Q: The target is the biotin carboxyl carrier protein of acetyl-CoA carboxylase from Lachnospiraceae.

Target sequence: MELKDIKELLKAFDESESSYFSLKQDGVNIKLKKPSETVAVSVAPVAQADPVAMPQASAQAAQPVPAASTTEAEEPKEDTDGTKVLAPLVGVFYAAPTPEASAYVQVGDIVKEGQILCLIEAMKMMSEITAPKDGVIKKIYVKNQDVVGFEDPLFLIGD

Starting minibinder: SPPGREDIEVRGREYMAMWRYVDGVLDFWAFNREYGELLMYIRMPVKSESEVERIVYEFIDEFIRIVRR

Folding the sequences together gives this model.
């Protein structure tokens, strides 16, 4: 999928009535959204009215099912021995509070849950990124002033 | 390759484009700056770093056309 094809797609989206588009193909990922001015019109026919006025059922046979954990959610893949700290938003990564200051953490540092690891600048604000648990910084995936995308790995914290 | 960003103003509204080029892949984001609404995301392979700036500004031009409506 070449640049020319992408530009035609952008133009078609602009001219269309669609307000959202998503494509993922052959190493290309595109998501488009028009600025929303859609007010929530009757979004839902909330007619959930059909409860079951006719349960055939045996309602009496309702089983109180189980809060049993029926589903063992899939466990996240562990790829390394540790917890990855991911970027919660698109922005610019800063390892220190000012250009002249020392970095908040370095590889090998022991950190505690809630400890500030870095800042991400977005939306006219700096967001502090904190450690989700106690541990040791095993790896830092980004450098000062890198642009990071949503859910990009920032740090690896291990035991 | 160094990442980039560009402030954009259209009809009194502020937006921002950001991009990076790593390992032959360009990521481009454009969003409303005031509340961070992502409006355009494009990830694509780009063989030459010298093409990145041209491609980014073409995406910025198309973004401006879309949000100007």
């Amino acid at each position: 999928m070449e640049l020319k094809d992408i530009k035609e797609l952008l133009k078609a989206f602009d001219e269309s009535e669609s307000s959202y588009f998503s494509l993922k193909q052959d190493g290309v990922n595109i998501k488009l959204k028009k600025p929303s001015e859609t007010v929530a019109v009757s979004v839902a026919p909330v007619a959930q009215a059909d409860p079951v006025a006719m349960p055939q059922a045996s309602a009496q046979a309702a089983q109180p099912v189980p809060a049993a954990s029926t589903t063992e959610a899939e466990e996240p893949k562990e790829d390394t021995d540790g917890t990855k700290v991911l970027a919660p938003l698109v922005g610019v990564f800063y390892a220190a509070p000012t250009p002249e200051a020392s970095a908040y953490v370095q590889v090998g540092d022991i950190v505690k849950e809630g400890q500030i690891l870095c800042l991400i600048e977005a939306m006219k604000m700096m967001s502090e990124i904190t450690a989700p648990k106690d541990g040791v910084i095993k790896k830092i995936y980004v450098k000062n002033q890198d642009v990071v995308g949503f859910e990009d790995p920032l740090f690896l914290i291990g035991d | 390759s160094p990442p980039g960003r560009e402030d954009i103003e259209v009809r009194g509204r502020e937006y921002m484009a950001m991009w990076r080029y790593v390992d032959g892949v360009l990521d481009f984001w454009a969003f409303n700056r005031e509340y961070g609404e992502l409006l355009m995301y494009i990830r694509m392979p780009v063989k030459s770093e010298s093409e990145v700036e041209r491609i980014v500004y073409e995406f910025i031009d198309e973004f401006i056309r879309i949000v100007r409506r």

A: However plausible they seem, all structures and binding effects here are computed, not measured.

Q: Binder Arg20, on the second strand, forms a salt bridge with target Asp152 and a hydrogen bond to the Val147 backbone. Helix residue Arg65 grazes target Lys11 and Asp14. Tell me what Arg20→Tyr with Arg65→Lys does to affinity.

A: Leaves it about unchanged, by prediction, so the parent sequence stays. Tyr20 finds no stable partner, Lys65 skims target Asp14, and binder Pro3, Arg5 and Met18 each lose a contact. The contacts don't explain why this costs so little.

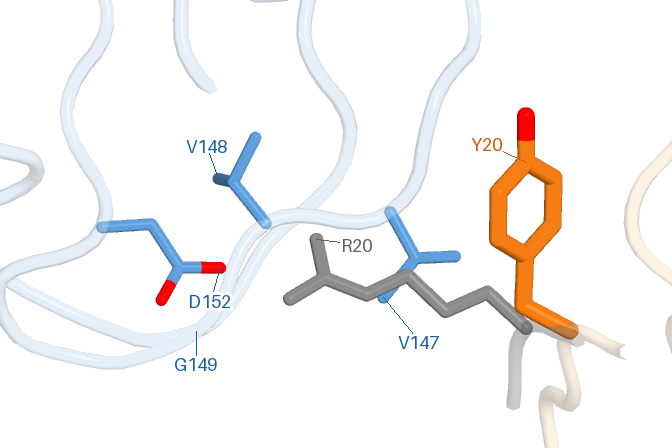
Arg20→Tyr beside target Val147 and Asp152, with the old side chain gray, the new one orange and target residues blue. The close-ups each come from a single predicted structure, whose polar contacts are dashed; the text follows the consensus of the predictions, so the two can differ.

Q: Binder Arg5, on the first strand, pairs with target Glu121. On the fourth, Leu38 brushes target Lys33, Leu39 meets Lys33 and Pro35, and Arg43 lies against Asn29. Before I order Arg5→Asp, Leu38→Ala, Leu39→Phe and Arg43→Phe together, do they hurt binding?

A: No, the prediction is essentially neutral, and none is kept. The binder shifts and Asp5 loses the salt bridge. Ala38 meets target Pro35, and Phe39 meets target Tyr20, Lys31 and Lys33. Both phenylalanines retain their positions' backbone hydrogen bonds, which may cushion the change.

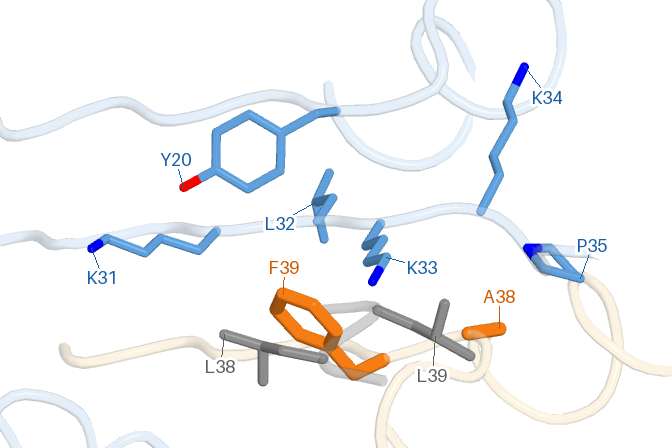
Leu39→Phe and Leu38→Ala near target Tyr20, Lys31, Lys33 and Pro35.

Q: Binder Glu14, on the second strand, pairs with target Lys124. Tyr41, on the fourth, rests against target Asn29 and Lys31. Would a Glu14→Pro, Tyr41→Leu mutant bind weaker than the parent sequence, or stronger?

A: Probably neither; they are modelled as roughly equal, so nothing changes. Pro14 gives up the salt bridge. Leu41 still touches target Asn29 and hydrogen-bonds to Lys31 backbone to backbone, suggesting that strand pairing matters more here than the ring.

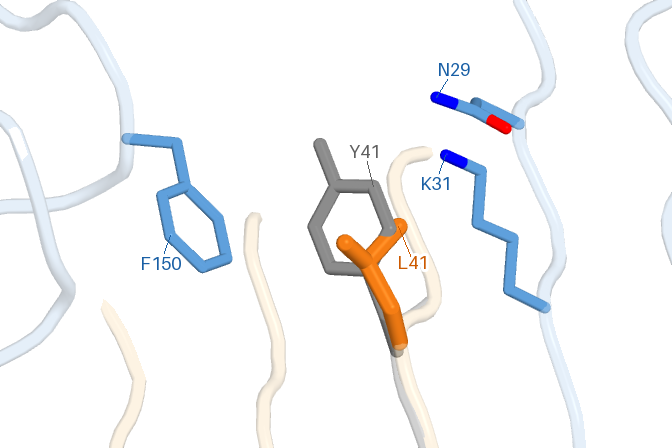
Tyr41→Leu beside target Asn29 and Lys31.

Q: On the binder's fourth strand, Met40 nestles against target Leu10 and Leu32, and Met44 against Leu3 and Ile6. What does Met40→Leu with Met44→Asp do to affinity?

A: Lowers it, in the prediction, and both are dropped. No reliable bound arrangement emerges. Putting a charge against a greasy patch is a plausible cause, but the leucine could also contribute.

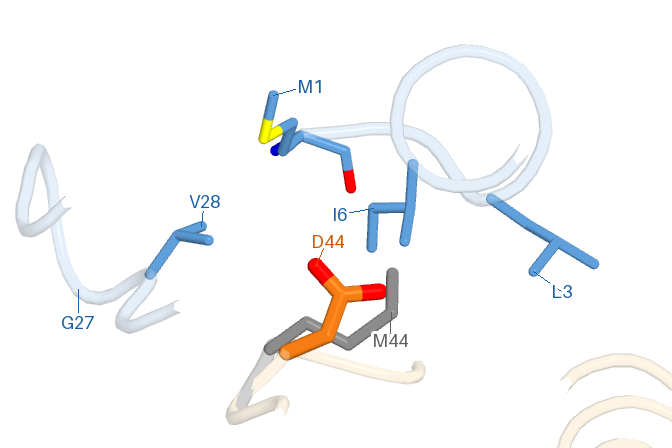
Met44→Asp near target Leu3, Ile6 and Val28.

Q: Binder Ile42, on that strand, contacts target Ile6, Leu10 and Ile30. Along the binder's helix, Glu58 pairs with target Lys7, Glu62 touches Leu10 and Ile66 touches Asp14. Would ordering Ile42→Arg, Glu58→Phe, Glu62→Ala and Ile66→Asp together be a setback for binding?

A: Yes, predicted binding suffers, so the parent sequence stays. The complex cannot be placed with confidence. Arg42 might bury a charge, Asp66 might repel target Asp14, and Phe58 cannot form a salt bridge, but their effects are inseparable.

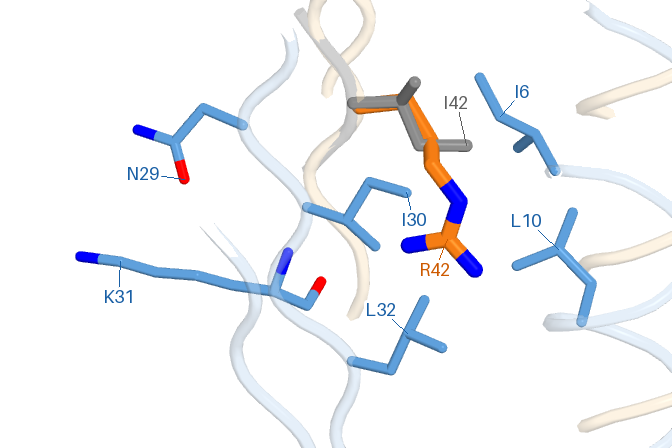
Ile42→Arg, with the mutant laid onto the earlier design's pose, near target Ile6, Leu10 and Ile30.

Q: Binder Arg33, in a loop, only skims target Met123 and Lys124, while Glu62 leans on target Leu10. Weaker or stronger with Arg33→Tyr and Glu62→Tyr?

A: Roughly equal, by prediction, and neither is kept. Tyr33 settles against target Met123 and Lys124, and Tyr62 still meets Leu10. The added aromatic surface apparently brings no net benefit.

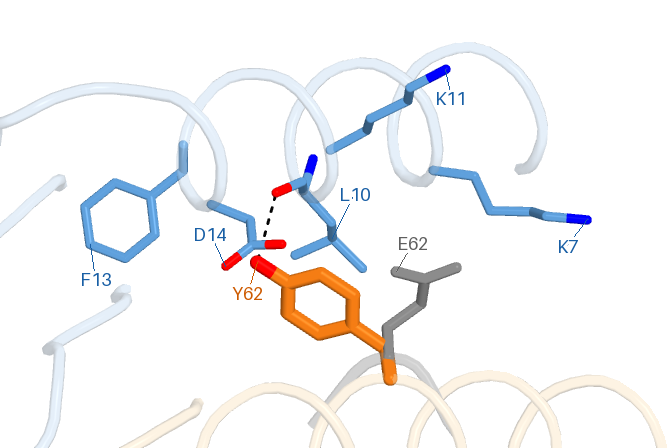
Glu62→Tyr near target Lys7, Leu10 and Phe13.

Q: Binder Pro3, on the first strand, sits against target Val147, and Glu14 has its salt bridge to target Lys124. Tell me what Pro3→Asn with Glu14→Asp does to affinity.

A: Leaves it much the same in the model, so the parent sequence stands. Asn3 makes no lasting contact. Asp14 keeps the salt bridge and nestles against target Lys124, so the shorter acid seems to reach far enough.

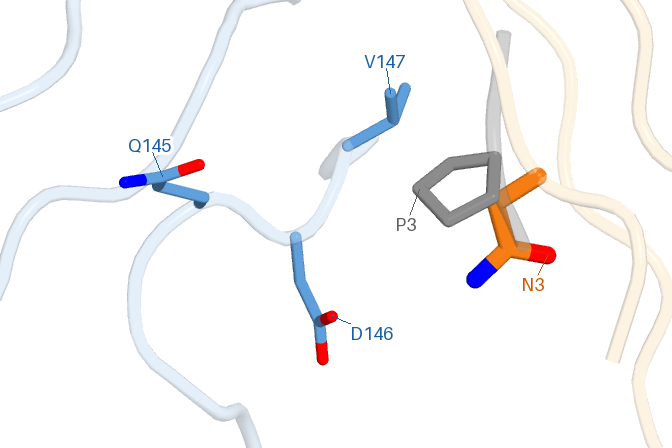
Pro3→Asn beside target Gln145, Asp146 and Val147.

Q: Binder Trp19, on the second strand, hardly reaches target Val147, and Tyr41 lies across target Asn29 and Lys31. Before I order Trp19→Phe with Tyr41→Phe, does the pair hurt binding?

A: No, it is predicted to be neutral and is set aside. Phe19 has no stable contact, and binder Leu39 loses its packing against target Lys33. Phe41 reproduces the tyrosine's contacts, so the hydroxyl looks dispensable.

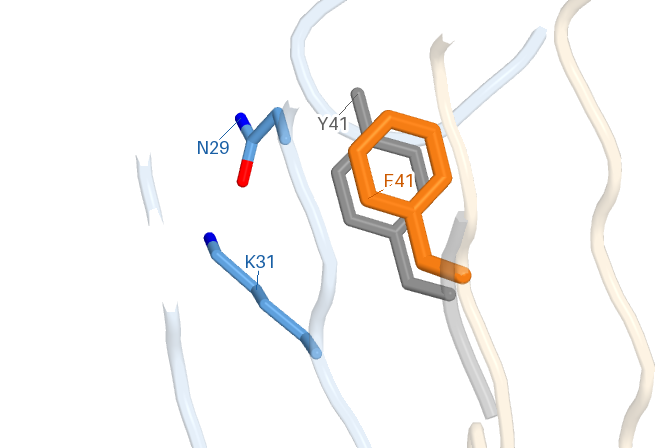
Tyr41→Phe beside target Asn29 and Lys31.

Q: Binder Arg43 rests against target Asn29, and their backbones hydrogen-bond. Would Arg43→Leu alone bind weaker or stronger?

A: Probably neither; the prediction is level and Arg43 stays. Leucine keeps both interactions, as phenylalanine did, so this position appears to need its backbone more than its charge.

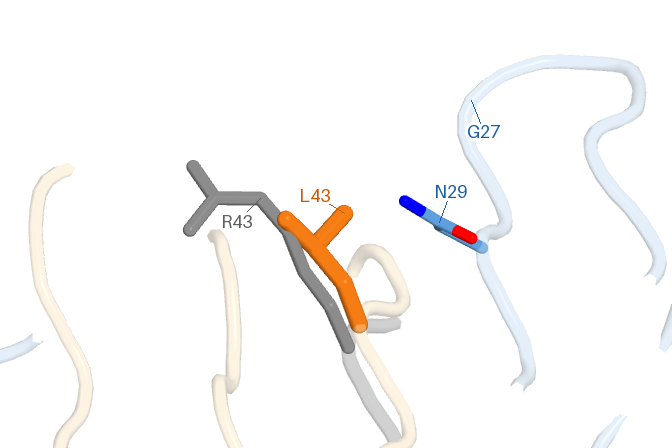
Arg43→Leu near target Gly27 and Asn29.

Q: Back to binder Met40, against target Leu10 and Leu32, and Met44, against Leu3 and Ile6. What does Met40→Arg with Met44→Ile do to affinity?

A: Lowers it, as computed, and both are discarded. The model finds no dependable binding arrangement. Arginine may be unwelcome among leucines, or branched isoleucine may fit less well than flexible methionine; neither is tested alone.

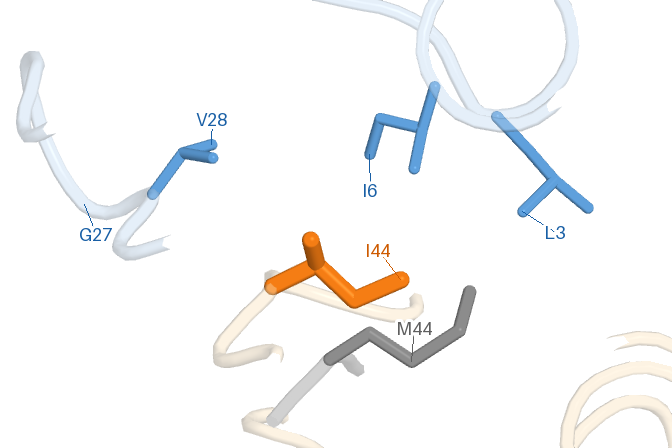
Met44→Ile near target Leu3, Ile6 and Val28.

Q: Binder Trp19 grazes target Val147, fourth-strand Glu37 pairs with target Lys33, Met44 covers Leu3 and Ile6, and Ile66 meets Asp14. If I order Trp19→Ala, Glu37→Trp, Met44→Phe and Ile66→Trp, is binding hurt?

A: Yes, it is expected to suffer, and the parent sequence remains. With no trustworthy complex, the cause is uncertain. Bulky rings could crowd the interface, and removing Trp19 could loosen the binder's own fold.

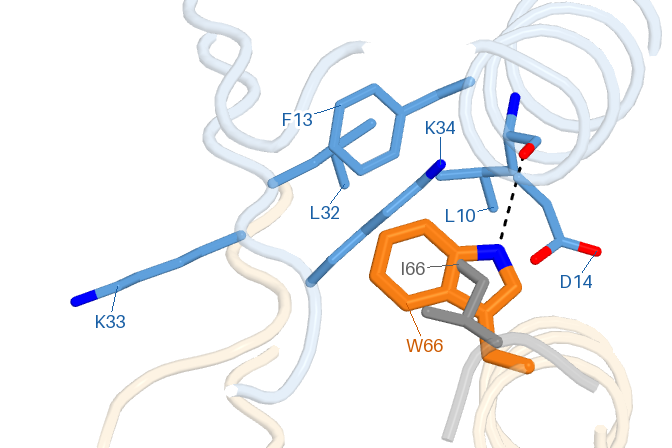
Ile66→Trp near target Leu10, Phe13, Asp14 and Leu32.

Q: Binder Met18, on the second strand, contacts target Gly91 and Val147, while Arg33 brushes Met123 and Lys124. Would Met18→Leu with Arg33→Asp bind weaker or stronger?

A: Stronger, the prediction says, and this becomes the parent sequence. Leu18 sits against target Val90 and Gly91, and Asp33 against Met123. Leucine may suit that nonpolar surface, and an acid may be more comfortable than arginine near target Lys124. Either could be responsible.

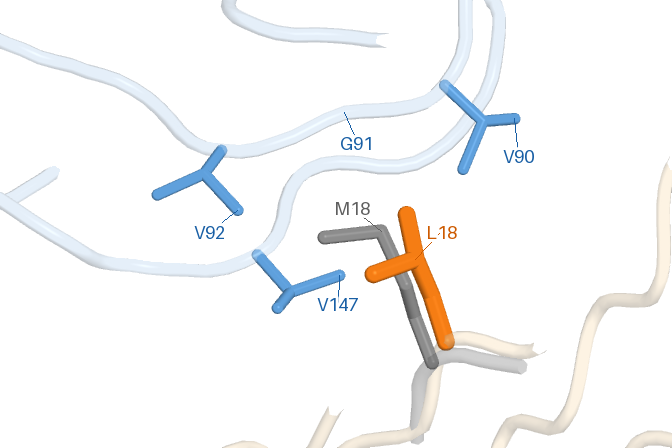
Met18→Leu beside target Val90, Gly91, Val92 and Val147.

Q: Binder Pro3 rests on target Val147, and Asn32, on the third strand, has no regular partner on the target. Tell me what Pro3→Gln with Asn32→Asp does to affinity.

A: Raises it, by prediction, and both carry forward. Gln3 hydrogen-bonds to the backbones of target Gln145 and Val147 and lies against Asp146 and Val147. Asp32 stays out of contact. Elsewhere, binder Glu37 gains a hydrogen bond to target Ser36, and Leu18 leaves Val90. Glutamine may reach what the shorter asparagine could not, though its contribution isn't isolated.

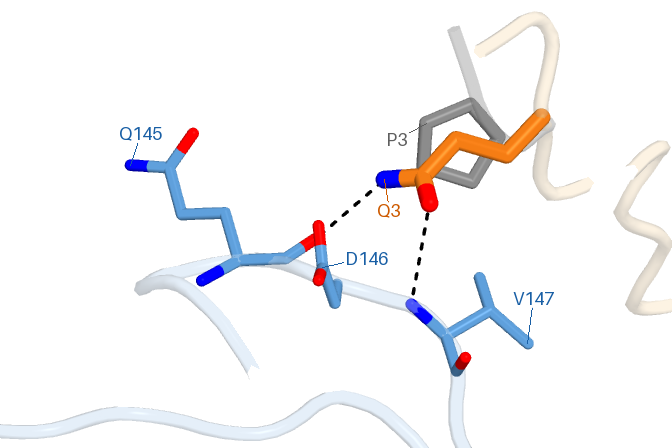
Pro3→Gln beside target Gln145, Asp146 and Val147.

Q: Binder Gly36, on the fourth strand, only just reaches target Met123. Before Gly36→Lys goes on the order sheet, does it hurt binding?

A: No, it is predicted to help, and it joins the parent sequence. Lys36 hydrogen-bonds to the backbone of target Met123 and lies along Met123 and Met125. Binder Arg13 and Tyr35 gain contacts with target Ser36, and Met16 with Ala122, while Arg20 loses its hydrogen bond and Asp33 a salt bridge to Lys124. This lone substitution earns the credit, probably because lysine offers both a greasy stem and a hydrogen-bonding tip.

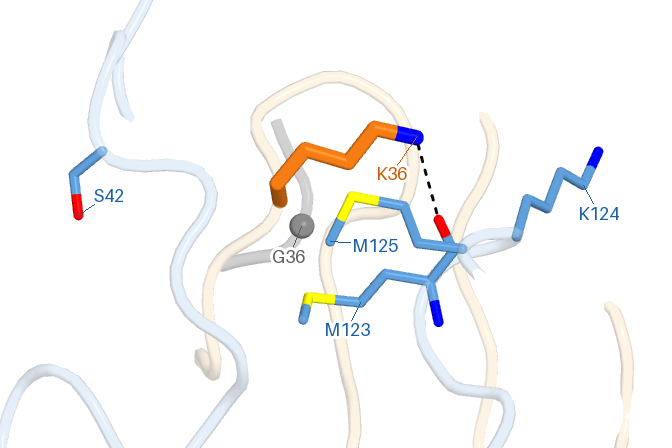
Gly36→Lys near target Met123, Lys124 and Met125.

Q: Binder Glu14 pairs with target Lys124, and helix residue Phe59 contacts target Leu3 and Ile6. Third-strand Phe28 and loop residue Glu34 make no consistent target contact. Weaker or stronger with Glu14→Asp, Phe28→Leu, Glu34→Asp and Phe59→Leu?

A: Stronger, most likely, and all four enter the parent sequence on that prediction. Binder Asp14 keeps the salt bridge and adds packing, Leu59 touches only target Leu3, and Leu28 and Asp34 stay clear. Binder Glu58 gains target Leu3, while Val67 loses Pro35. These contacts don't clearly explain the gain, especially as Glu14→Asp appeared earlier in a neutral mutant.

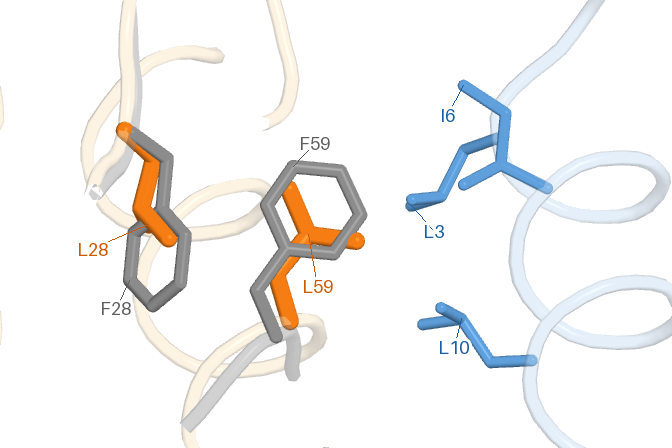
Phe59→Leu and Phe28→Leu, with target Leu3, Ile6 and Leu10.

Q: On the binder's helix, Glu62 now lies against target Lys7 and Leu10, and Ile66 against Asp14. What does Glu62→Asp with Ile66→Ala do to affinity?

A: Leaves the predicted affinity about where it is, so neither is adopted. Asp62 loses target Leu10 but forms a salt bridge with Lys7, Ala66 only grazes Asp14, and binder Glu58 slips off Leu3. The new charge pair may offset the lost packing.

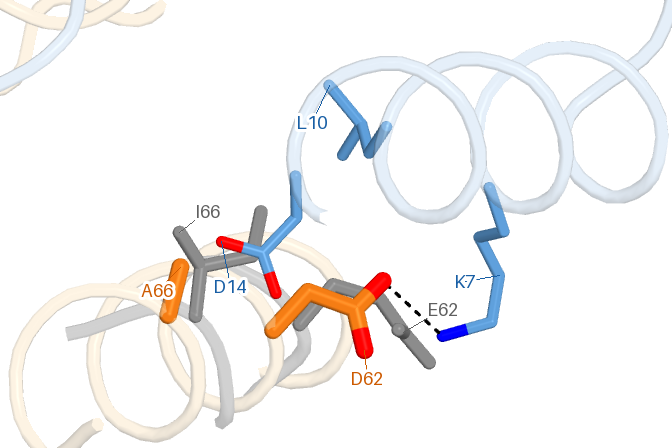
Glu62→Asp and Ile66→Ala near target Lys7, Leu10 and Asp14.

Q: Binder Val22, on the second strand, has no persistent target contact. Before I order Val22→Arg, does it hurt binding?

A: No, it is essentially neutral in the prediction, and Val22 stays. Arg22 forms a salt bridge with target Asp152. Binder Arg20 already pairs with that acid, so another partner may add little.

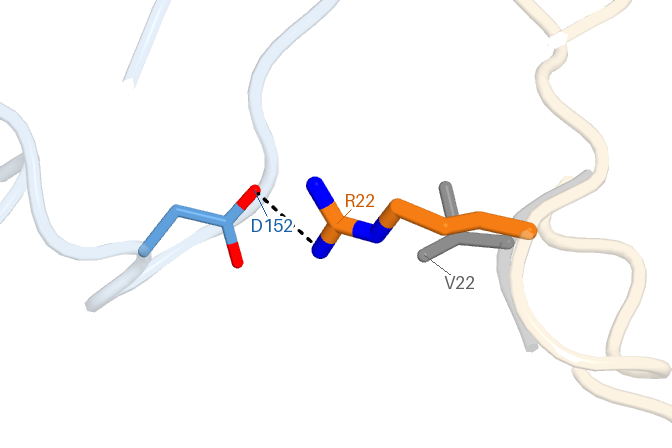
Val22→Arg beside target Asp152.

Q: Which design comes out best overall?

A: The parent sequence carrying Pro3→Gln, Glu14→Asp, Met18→Leu, Phe28→Leu, Asn32→Asp, Arg33→Asp, Glu34→Asp, Gly36→Lys and Phe59→Leu. It is predicted to bind far better than the starting design, with a confidently modelled interface.

Its sequence: SPQGREDIEVRGRDYMALWRYVDGVLDLWAFDDDYKELLMYIRMPVKSESEVERIVYELIDEFIRIVRR

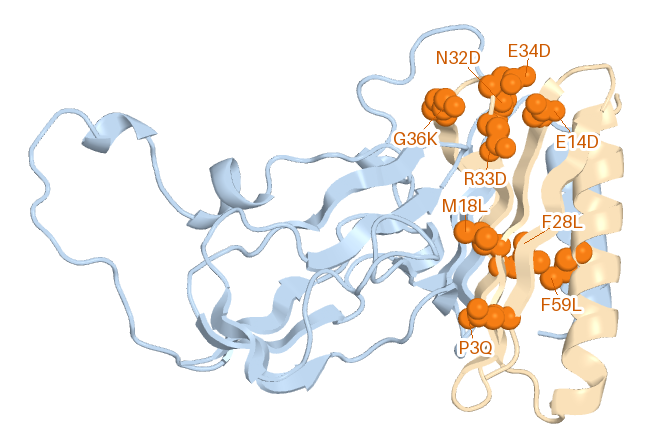
The whole final complex, with the target pale blue, the binder pale orange and side chains that differ from the start as orange spheres.

Q: What does this target want from a binder?

A: The predictions favor a strand whose backbone, at binder positions 39, 41 and 43, pairs with target Lys33, Lys31 and Asn29. Those side chains tolerate several replacements. Between them, nonpolar Met40, Ile42 and Met44 cover target Leu3, Ile6, Leu10 and Leu32, helped by Ile55 and Leu59 on the binder's helix.

On the target's other surface, they favor nonpolar binder Leu18, Trp29 and Phe31 around target Val90, Gly91, Val147 and Met123. Long side chains that both pack and hydrogen-bond to backbone suit two sites: binder Gln3 at target Gln145 and Val147, and binder Lys36 at target Met123, the only gain traced to one substitution.

Complementary charges complete the modelled interface, including binder Asp14 with target Lys124, Arg20 with Asp152, and Glu58 with Lys7. Yet several salt bridges come or go with little predicted effect.

The thing to avoid is disturbing binder positions 40, 42 and 44, particularly with charge. Every mutant altering any of them is predicted to bind worse, though each also carries other substitutions.